# A nanobody against a bacterial nucleotidyl transferase domain

The starting design is a nanobody that lies across both ends of its target's chain. The target is a bacterial polymerase nucleotidyl transferase domain-containing protein. All structures and binding outcomes described here come from computation rather than experiment.

Target sequence: MDKKSNNIIKKEHLDVVERYVQKLRGEGLPIEGVYIFGSTATGKRNEWSDIDTCIISSSFGDDRLSNRVFLMKRVEGISDLIEPHPLSPEDFKDRYNPLVSEIKKWGVKVA

Starting nanobody: QVQLVETGGGSVQAGDSLTLSCAASERISSFSLMGWYRQVPGKEREPVAALNVPAGGTNYADSVEGRFTISRDNAKNTMYLRMSSLKPEDTAVYYCAALGPDYYGKYRFYWGQGTQVTVSS

Predicted structure:
Amino acid sequence: MDKKSNNIIKKEHLDVVERYVQKLRGEGLPIEGVYIFGSTATGKRNEWSDIDTCIISSSFGDDRLSNRVFLMKRVEGISDLIEPHPLSPEDFKDRYNPLVSEIKKWGVKVA
Amino acid sequence: QVQLVETGGGSVQAGDSLTLSCAASERISSFSLMGWYRQVPGKEREPVAALNVPAGGTNYADSVEGRFTISRDNAKNTMYLRMSSLKPEDTAVYYCAALGPDYYGKYRFYWGQGTQVTVSS
């Protein structure tokens, strides 16, 4: 199966994520960092791959589902390709969180 | 403003090696990503190799893996692309690229002006 690099970012993907971040900030979400990471590990082709986007915000509390739903509702009108992942700044410091480990190893900071 | 300057391009024969250099006007540690892209006339610019700057990981397009190596020298603010076993299909303009914040903190791609690599059969 083809291996896709999370280190290769196309300009159009950056532009899409920038619009998303601008929308979130415009609605009052404090954002401490944004990372693009991941790729499908199973051979998806690039033209319809998800853009895994970690949004780090001090407004994200312990209710993981509510945080995810908040972000998913705001993908509409931007791009169906964005797959958002909410973390708090405290979550991002947790070296035992598998998602954090993946982002720190493979992620690219974009905001 | 960040500036990137490529050197090392030229004309070679199939099977030869070349090393491209990309000198950056900022410290390499300030970027999230650096990499090499290439463009054949009439086609879109395509990624060749990338370096995740904070993490140190490298990635390559399938067509060059095993033949090309991306590396860096932080003291010289320079990234390299060592190209071996060159093929006519590698003929292109090669661009250095970097992703990082501008003066206002907004993340942007920065591009060099490109260097021609021509591989004759």
């Amino acid at each position: 199966m083809d291996k896709k690099s999370n280190n290769i970012i196309k300009k159009e993907h950056l532009d899409v994520v920038e619009r998303y971040v601008q929308k979130l900030r415009g609605e009052g979400l404090p954002i401490e960092g944004v990372y693009i990471f991941g790729s499908t590990a199973t051979g998806k082709r690039n033209e319809w791959s998800d853009i895994d986007t970690c949004i780090i915000s001090s407004s994200f509390g312990d209710d993981r589902l509510s945080n995810r739903v908040f972000l998913m509702k705001r993908v509409e009108g931007i791009s169906d390709l964005i797959e958002p992942h909410p973390l708090s700044p405290e979550d991002f410091k947790d070296r035992y969180n598998p998602l954090v480990s993946e982002i720190k190893k493979w992620g690219v900071k974009v905001a | 403003q960040v500036q990137l300057v490529e050197t090392g391009g030229g004309s070679v024969q199939a099977g030869d090696s070349l090393t491209l250099s990309c000198a950056a006007s900022e410290r390499i540690s300030s970027f999230s990503l650096m990499g090499w892209y290439r463009q054949v006339p009439g086609k879109e610019r395509e990624p060749v190799a990338a370096l995740n700057v904070p993490a140190g990981g490298t990635n390559y397009a399938d067509s060059v893996e095993g033949r090309f190596t991306i590396s860096r020298d932080n003291a010289k603010n320079t990234m390299y692309l060592r190209m071996s076993s060159l093929k006519p299909e590698d003929t292109a303009v090669y661009y250095c690229a970097a992703l990082g914040p501008d003066y206002y903190g907004k993340y942007r791609f920065y591009w060099g002006q490109g260097t021609q690599v021509t591989v004759s059969s």

Residues are numbered sequentially along each chain, not by an antibody scheme.

The target's N-terminal loop meets the binder's framework and CDR2. Y37 hydrogen bonds to the backbone of target I9, P47 rests on target I8, A50 on target N7 and I8, and N59 on target S5. The target's C-terminal strand meets CDR1, where S32 hydrogen bonds to the backbone of target K109 and L33 lies against target V108 and N7.

Between these regions, binder N52 hydrogen bonds to target N7 and the backbone of target G107, while binder A55 touches target K105. In CDR3, Y107 covers target K109, V110 and A111, F109 sits on target I9, K11 and L14, and K106 forms a salt bridge with target E18.

Each mutant carries one replacement and is compared with the incumbent, the best design so far.

## CDR1 and CDR3 where the chain ends meet

What does L33->R do in CDR1? Predicted affinity decreases. The leucine lies against target N7 and V108, whereas the mutant has no reliable pose from which to read contacts. A long, charged arginine is probably a poor partner for the valine's nonpolar surface.

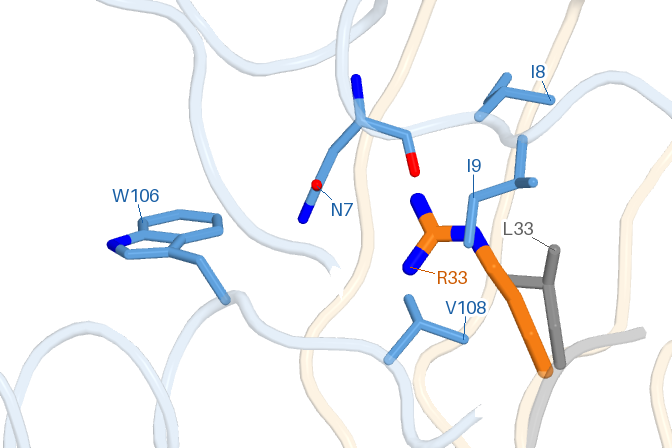
L33->R is shown with the old side chain in gray, the new one in orange, and target N7, I8, I9, W106 and V108 in blue. Here and below, any dashes link polar atoms that lie close in one sampled model; the text follows the consensus of the predictions, so the two can differ.

How does L99->E, at the base of CDR3, compare? The predicted effect is negative. L99 only grazes target I9, L14, V108, K109 and V110, and with glutamate the complex cannot be placed with confidence. These neighbors are mostly hydrophobic, so the likely cost is taking a carboxylate out of water.

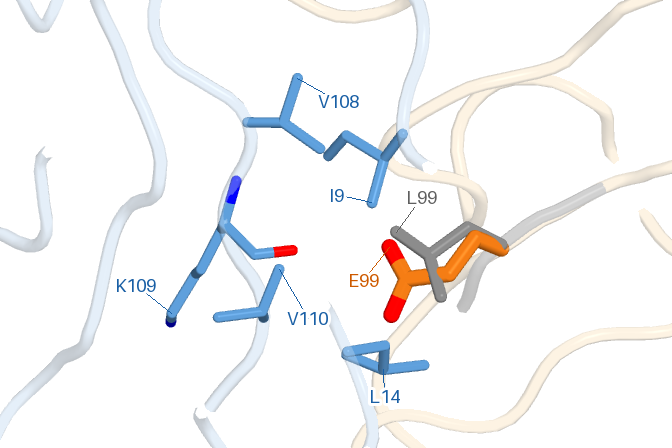
L99->E is overlaid on the earlier design's pose, near target I9, L14, V108, K109 and V110.

What follows from F109->L, at the far end of the binder's CDR3? Predicted affinity is about the same, and the incumbent stays. Phenylalanine covers target I9, K11 and L14, while the smaller leucine keeps no consistent contact. The lost packing does not explain the neutral result, which suggests the ring is dispensable in this design.

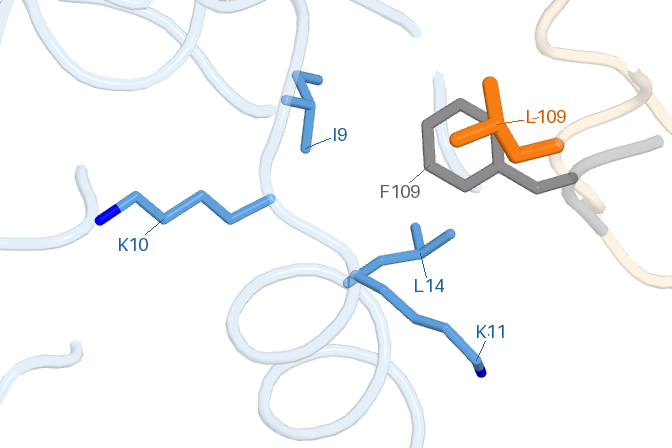
F109->L is shown beside target I9, K10, K11 and L14.

## CDR2 and the surroundings of the target's strand

What happens with G57->D in CDR2? This mutant is expected to be a weaker binder. Glycine just brushes target N7, and the aspartate version has an uncertain pose. A negative charge may be hard to accommodate here, though the contacts do not establish a cause.

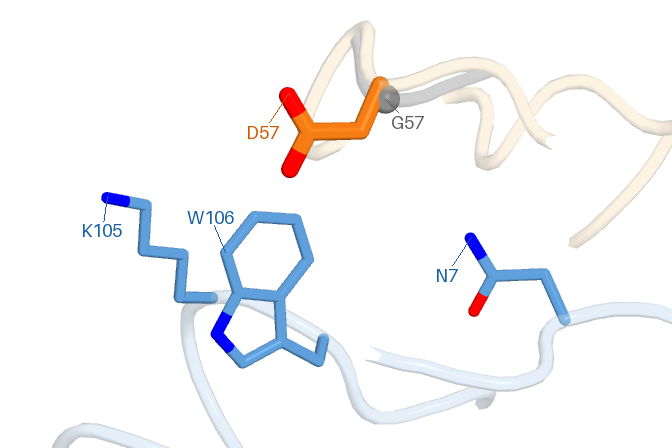
G57->D is shown near target N7, K105 and W106.

Does lengthening a CDR2 amide with N52->Q matter? The modelled interface is about as good as before. Asparagine hydrogen bonds to target N7 and the backbone of target G107. Glutamine instead bonds to the backbone of target W106 and packs against that residue. One set of polar contacts seems to substitute for the other, and the replacement is not kept.

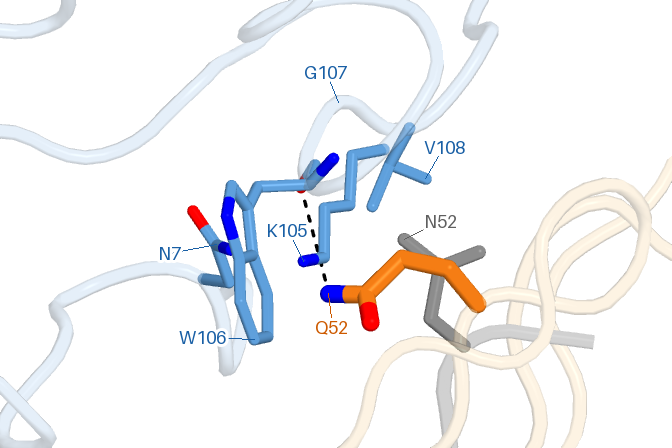
N52->Q is shown with target N7, K105, W106, G107 and V108.

What is the effect of S32->N in CDR1? The modelled interface deteriorates. Serine hydrogen bonds to the backbone of target K109, and no dependable pose emerges with asparagine. Both residues are polar, so the larger amide may simply not fit this close to the strand.

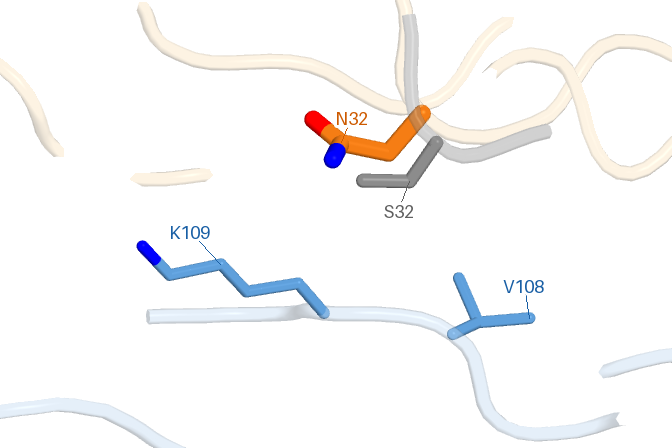
S32->N is shown next to target V108 and K109.

How does the design respond to A55->Y in CDR2? The predicted effect is neutral, so alanine remains. Contact shifts from target K105 to its helical neighbor K104. There appears to be room for an aromatic ring, but trading one lysine for another brings no evident gain.

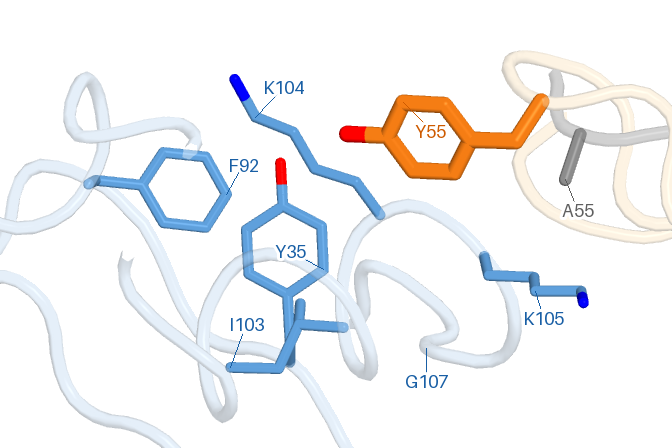
A55->Y is shown among target Y35, F92, I103, K104, K105 and G107.

What about S32->R, back in CDR1? Predicted affinity decreases. Serine's bond to the target K109 backbone gives way to a complex with no trustworthy pose. Arginine brings positive charge near a lysine, but neutral asparagine also fares poorly, making bulk the simpler explanation.

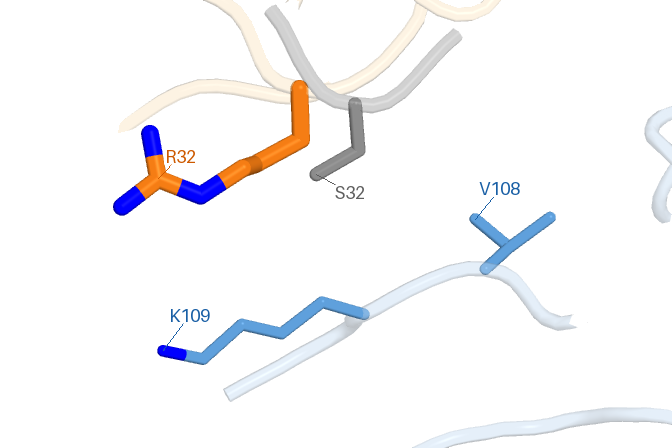
S32->R is shown beside target V108 and K109.

How does L99->Y fare in CDR3? A weaker binder is expected. Leucine lightly touches target I9, L14 and the strand from V108 to V110, while tyrosine leaves the binding geometry unresolved. Light contact need not mean spare room, and the ring and its hydroxyl may be too large or too polar for this spot.

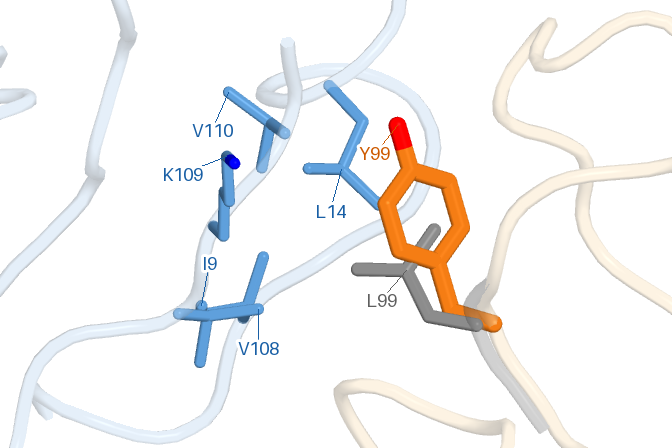
L99->Y is shown against target I9, L14, V108, K109 and V110.

## The far side of CDR2 and the CDR3 loop

What comes of T58->M in CDR2? Predicted affinity is essentially unchanged, and the incumbent stands. Threonine only skims target N7, and methionine finds no lasting partner. Elsewhere, binder L99 settles against target L14, without a clear benefit. Position 58 appears peripheral to the interface.

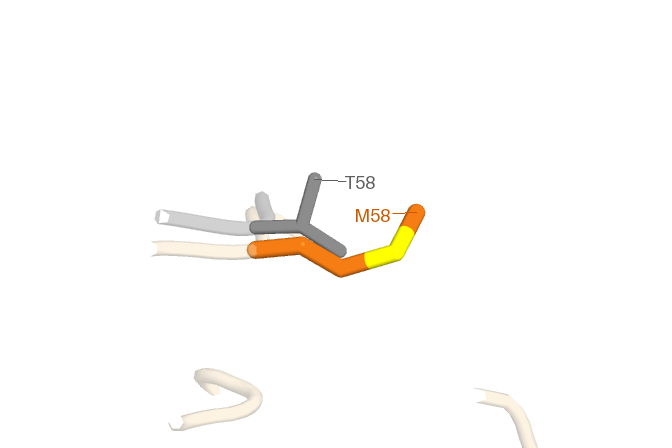
T58->M is shown with no target residue close enough to be drawn.

And N59->S, one position along? The modelled interface neither improves nor deteriorates appreciably. Asparagine rests on target S5, whereas serine hydrogen bonds to the backbone of target N7. The new bond may only make up for the lost packing, and N59 is retained.

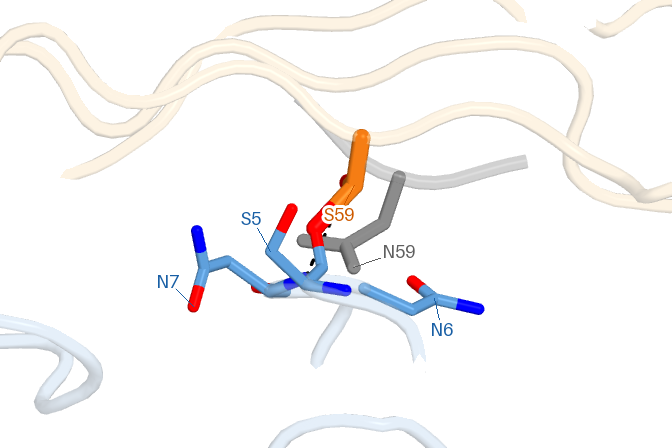
N59->S is shown beside target S5, N6 and N7.

What does G57->S do in the same loop? Predicted affinity increases, and this mutant becomes the incumbent. Where glycine merely brushes target N7, serine hydrogen bonds to the backbone of target K105 and packs against target W106. A small, neutral hydroxyl plausibly suits this helix end, where backbone carbonyls tend to be available. Aspartate normally cannot donate such a bond, which could explain the difference between the two replacements.

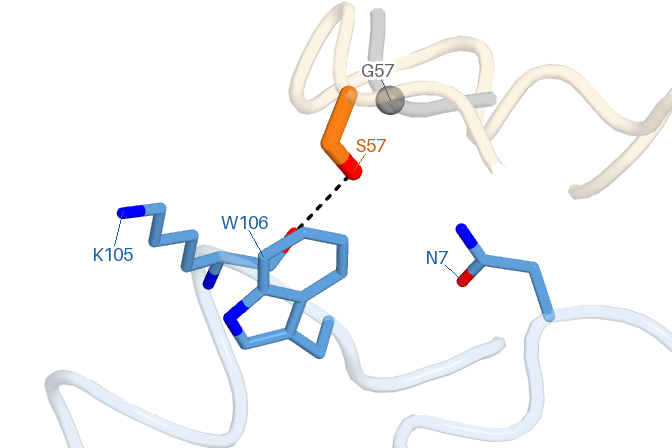
G57->S is shown with target N7, K105 and W106.

With S57 in place, what is the result of K106->S in the binder's CDR3? The predicted effect is negative. Lysine lies against target E18 and forms a salt bridge with it, while serine makes no stable contact. Binder A50 also loses touch with target N7, as does binder F109 with target L14. The lysine's reach and charge probably help hold CDR3 against this helix, so it stays.

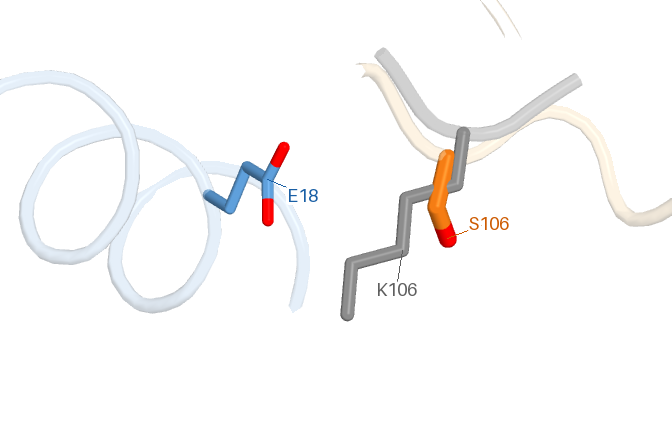
Binder K106->S is shown opposite target E18.

## Around the center of the interface

What does L99->V do at the base of CDR3? The modelled interface improves greatly, and the new incumbent carries both S57 and V99. Leucine grazes target L14, V108, K109 and V110, and valine keeps only the light contacts with the strand.

The other changes lie elsewhere. Binder Y37 regains the bond to the target I9 backbone seen in the starting design, binder P47 packs on target K10, and binder N52 bonds to the backbone of target W106. Meanwhile, binder L33 and A50 lose contact with target N7. A smaller nonpolar residue may let the surrounding surfaces seat better, a reading that also fits the poor predictions for charged glutamate and bulky tyrosine.

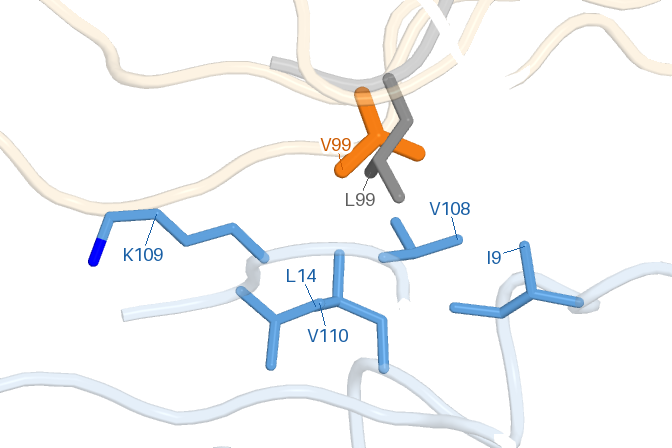
L99->V is shown near target I9, L14, V108, K109 and V110.

On this background, how does S32->D fare in CDR1? Predicted affinity decreases sharply. In the incumbent, serine both packs on target K109 and bonds to its backbone, but the aspartate mutant has no credible pose. A nearby lysine is evidently not enough to favor an acid, perhaps because the position lies close to the main chain.

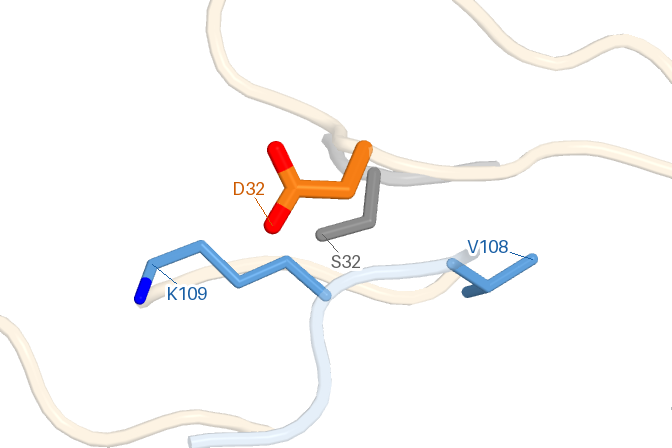
S32->D is overlaid on the earlier design's pose, beside target V108 and K109.

What about S32->I at the same site? This mutant is expected to be a much weaker binder. Isoleucine is branched and lacks serine's hydroxyl, and its placement against target K109 cannot be determined reliably. Neutral polar, positive, negative and hydrophobic replacements have now all lowered predicted affinity. Each is larger than serine, which points to a tight space.

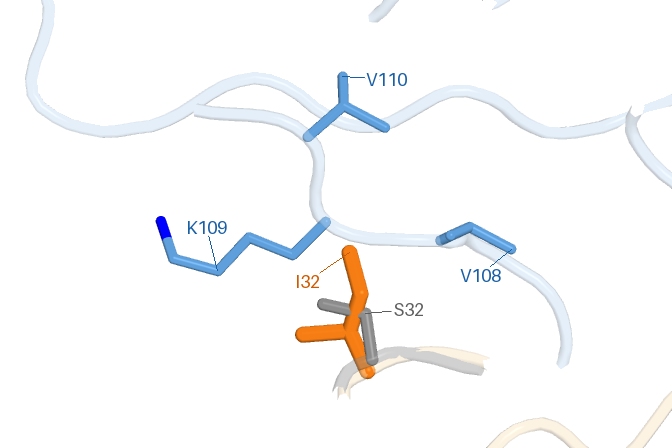
S32->I is overlaid on the earlier design's pose, near target V108, K109 and V110.

What is the consequence of A50->Y at the start of CDR2? The predicted effect is strongly negative. Alanine's methyl group sits against target I8, and with tyrosine the pose becomes uncertain. The ring probably takes up space that the target's N-terminal loop needs.

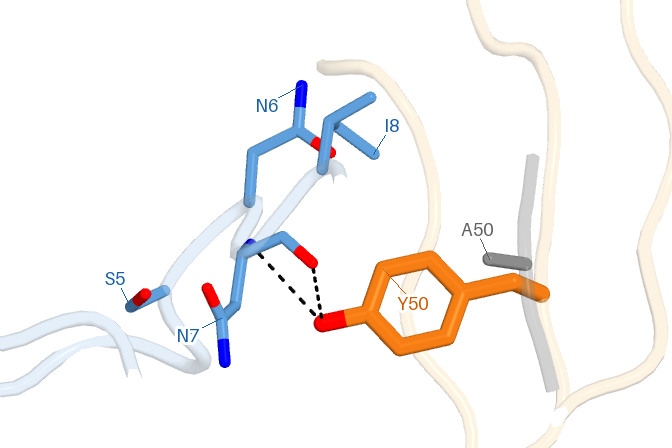
A50->Y is shown against target S5, N6, N7 and I8.

Does R108->K in the binder's CDR3 make a difference? Predicted affinity holds roughly steady, and arginine is kept. Both side chains only brush target L14. The swap preserves positive charge and marginal contact, so it says little about whether charge matters here.

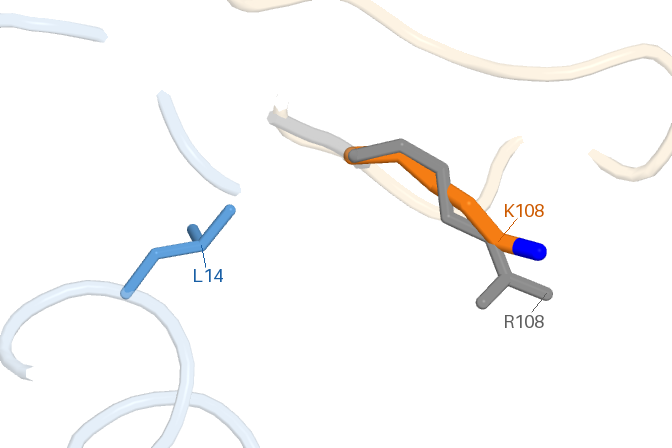
Binder R108->K is shown near target L14.

## What the target favors

The best design combines G57->S and L99->V. It is expected to be a much stronger binder than the starting nanobody, and its interface is modelled with confidence.

Final nanobody: QVQLVETGGGSVQAGDSLTLSCAASERISSFSLMGWYRQVPGKEREPVAALNVPAGSTNYADSVEGRFTISRDNAKNTMYLRMSSLKPEDTAVYYCAAVGPDYYGKYRFYWGQGTQVTVSS

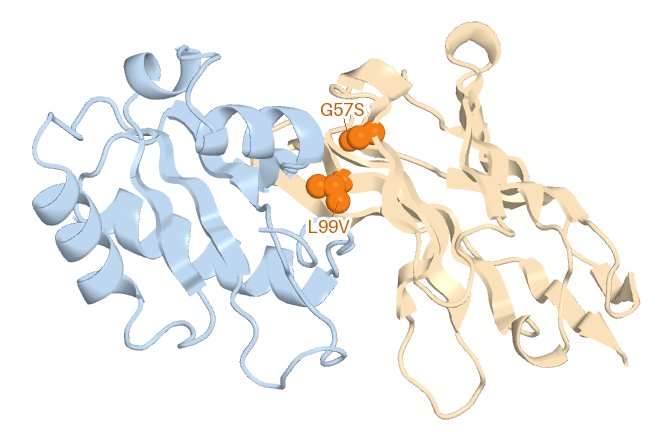
The final complex is shown with the target in pale blue, the binder in pale orange, and the side chains at replaced positions 57 and 99 as orange spheres.

The predictions favor a binder that fits closely against both ends of the target chain and hydrogen bonds to their backbone. In the final model, binder S32 bonds to target K109, Y37 to target I9, N52 to target W106 and G107, and S57 to target K105. Nonpolar packing surrounds these bonds, with binder L33 on target I9 and V108, P47 and A50 on target I8, and Y107 along target K109 to A111. Binder Y37, P47 and Y107 are never varied, so their roles rest on the modelled structure alone. So does a possible repulsion between binder E44 and target E12.

On the binder, the preferred side chains are serine at 32 and 57, leucine at 33, alanine at 50, a compact hydrophobic valine at 99, and a lysine at 106 that reaches target E18. Positions 52, 55, 58, 59, 108 and 109 tolerate the one alternative tried at each, without predicted gain. The predictions argue against added bulk at 32, 50 and 99, arginine at 33, acids at 57 and 99, and giving up the salt bridge to target E18.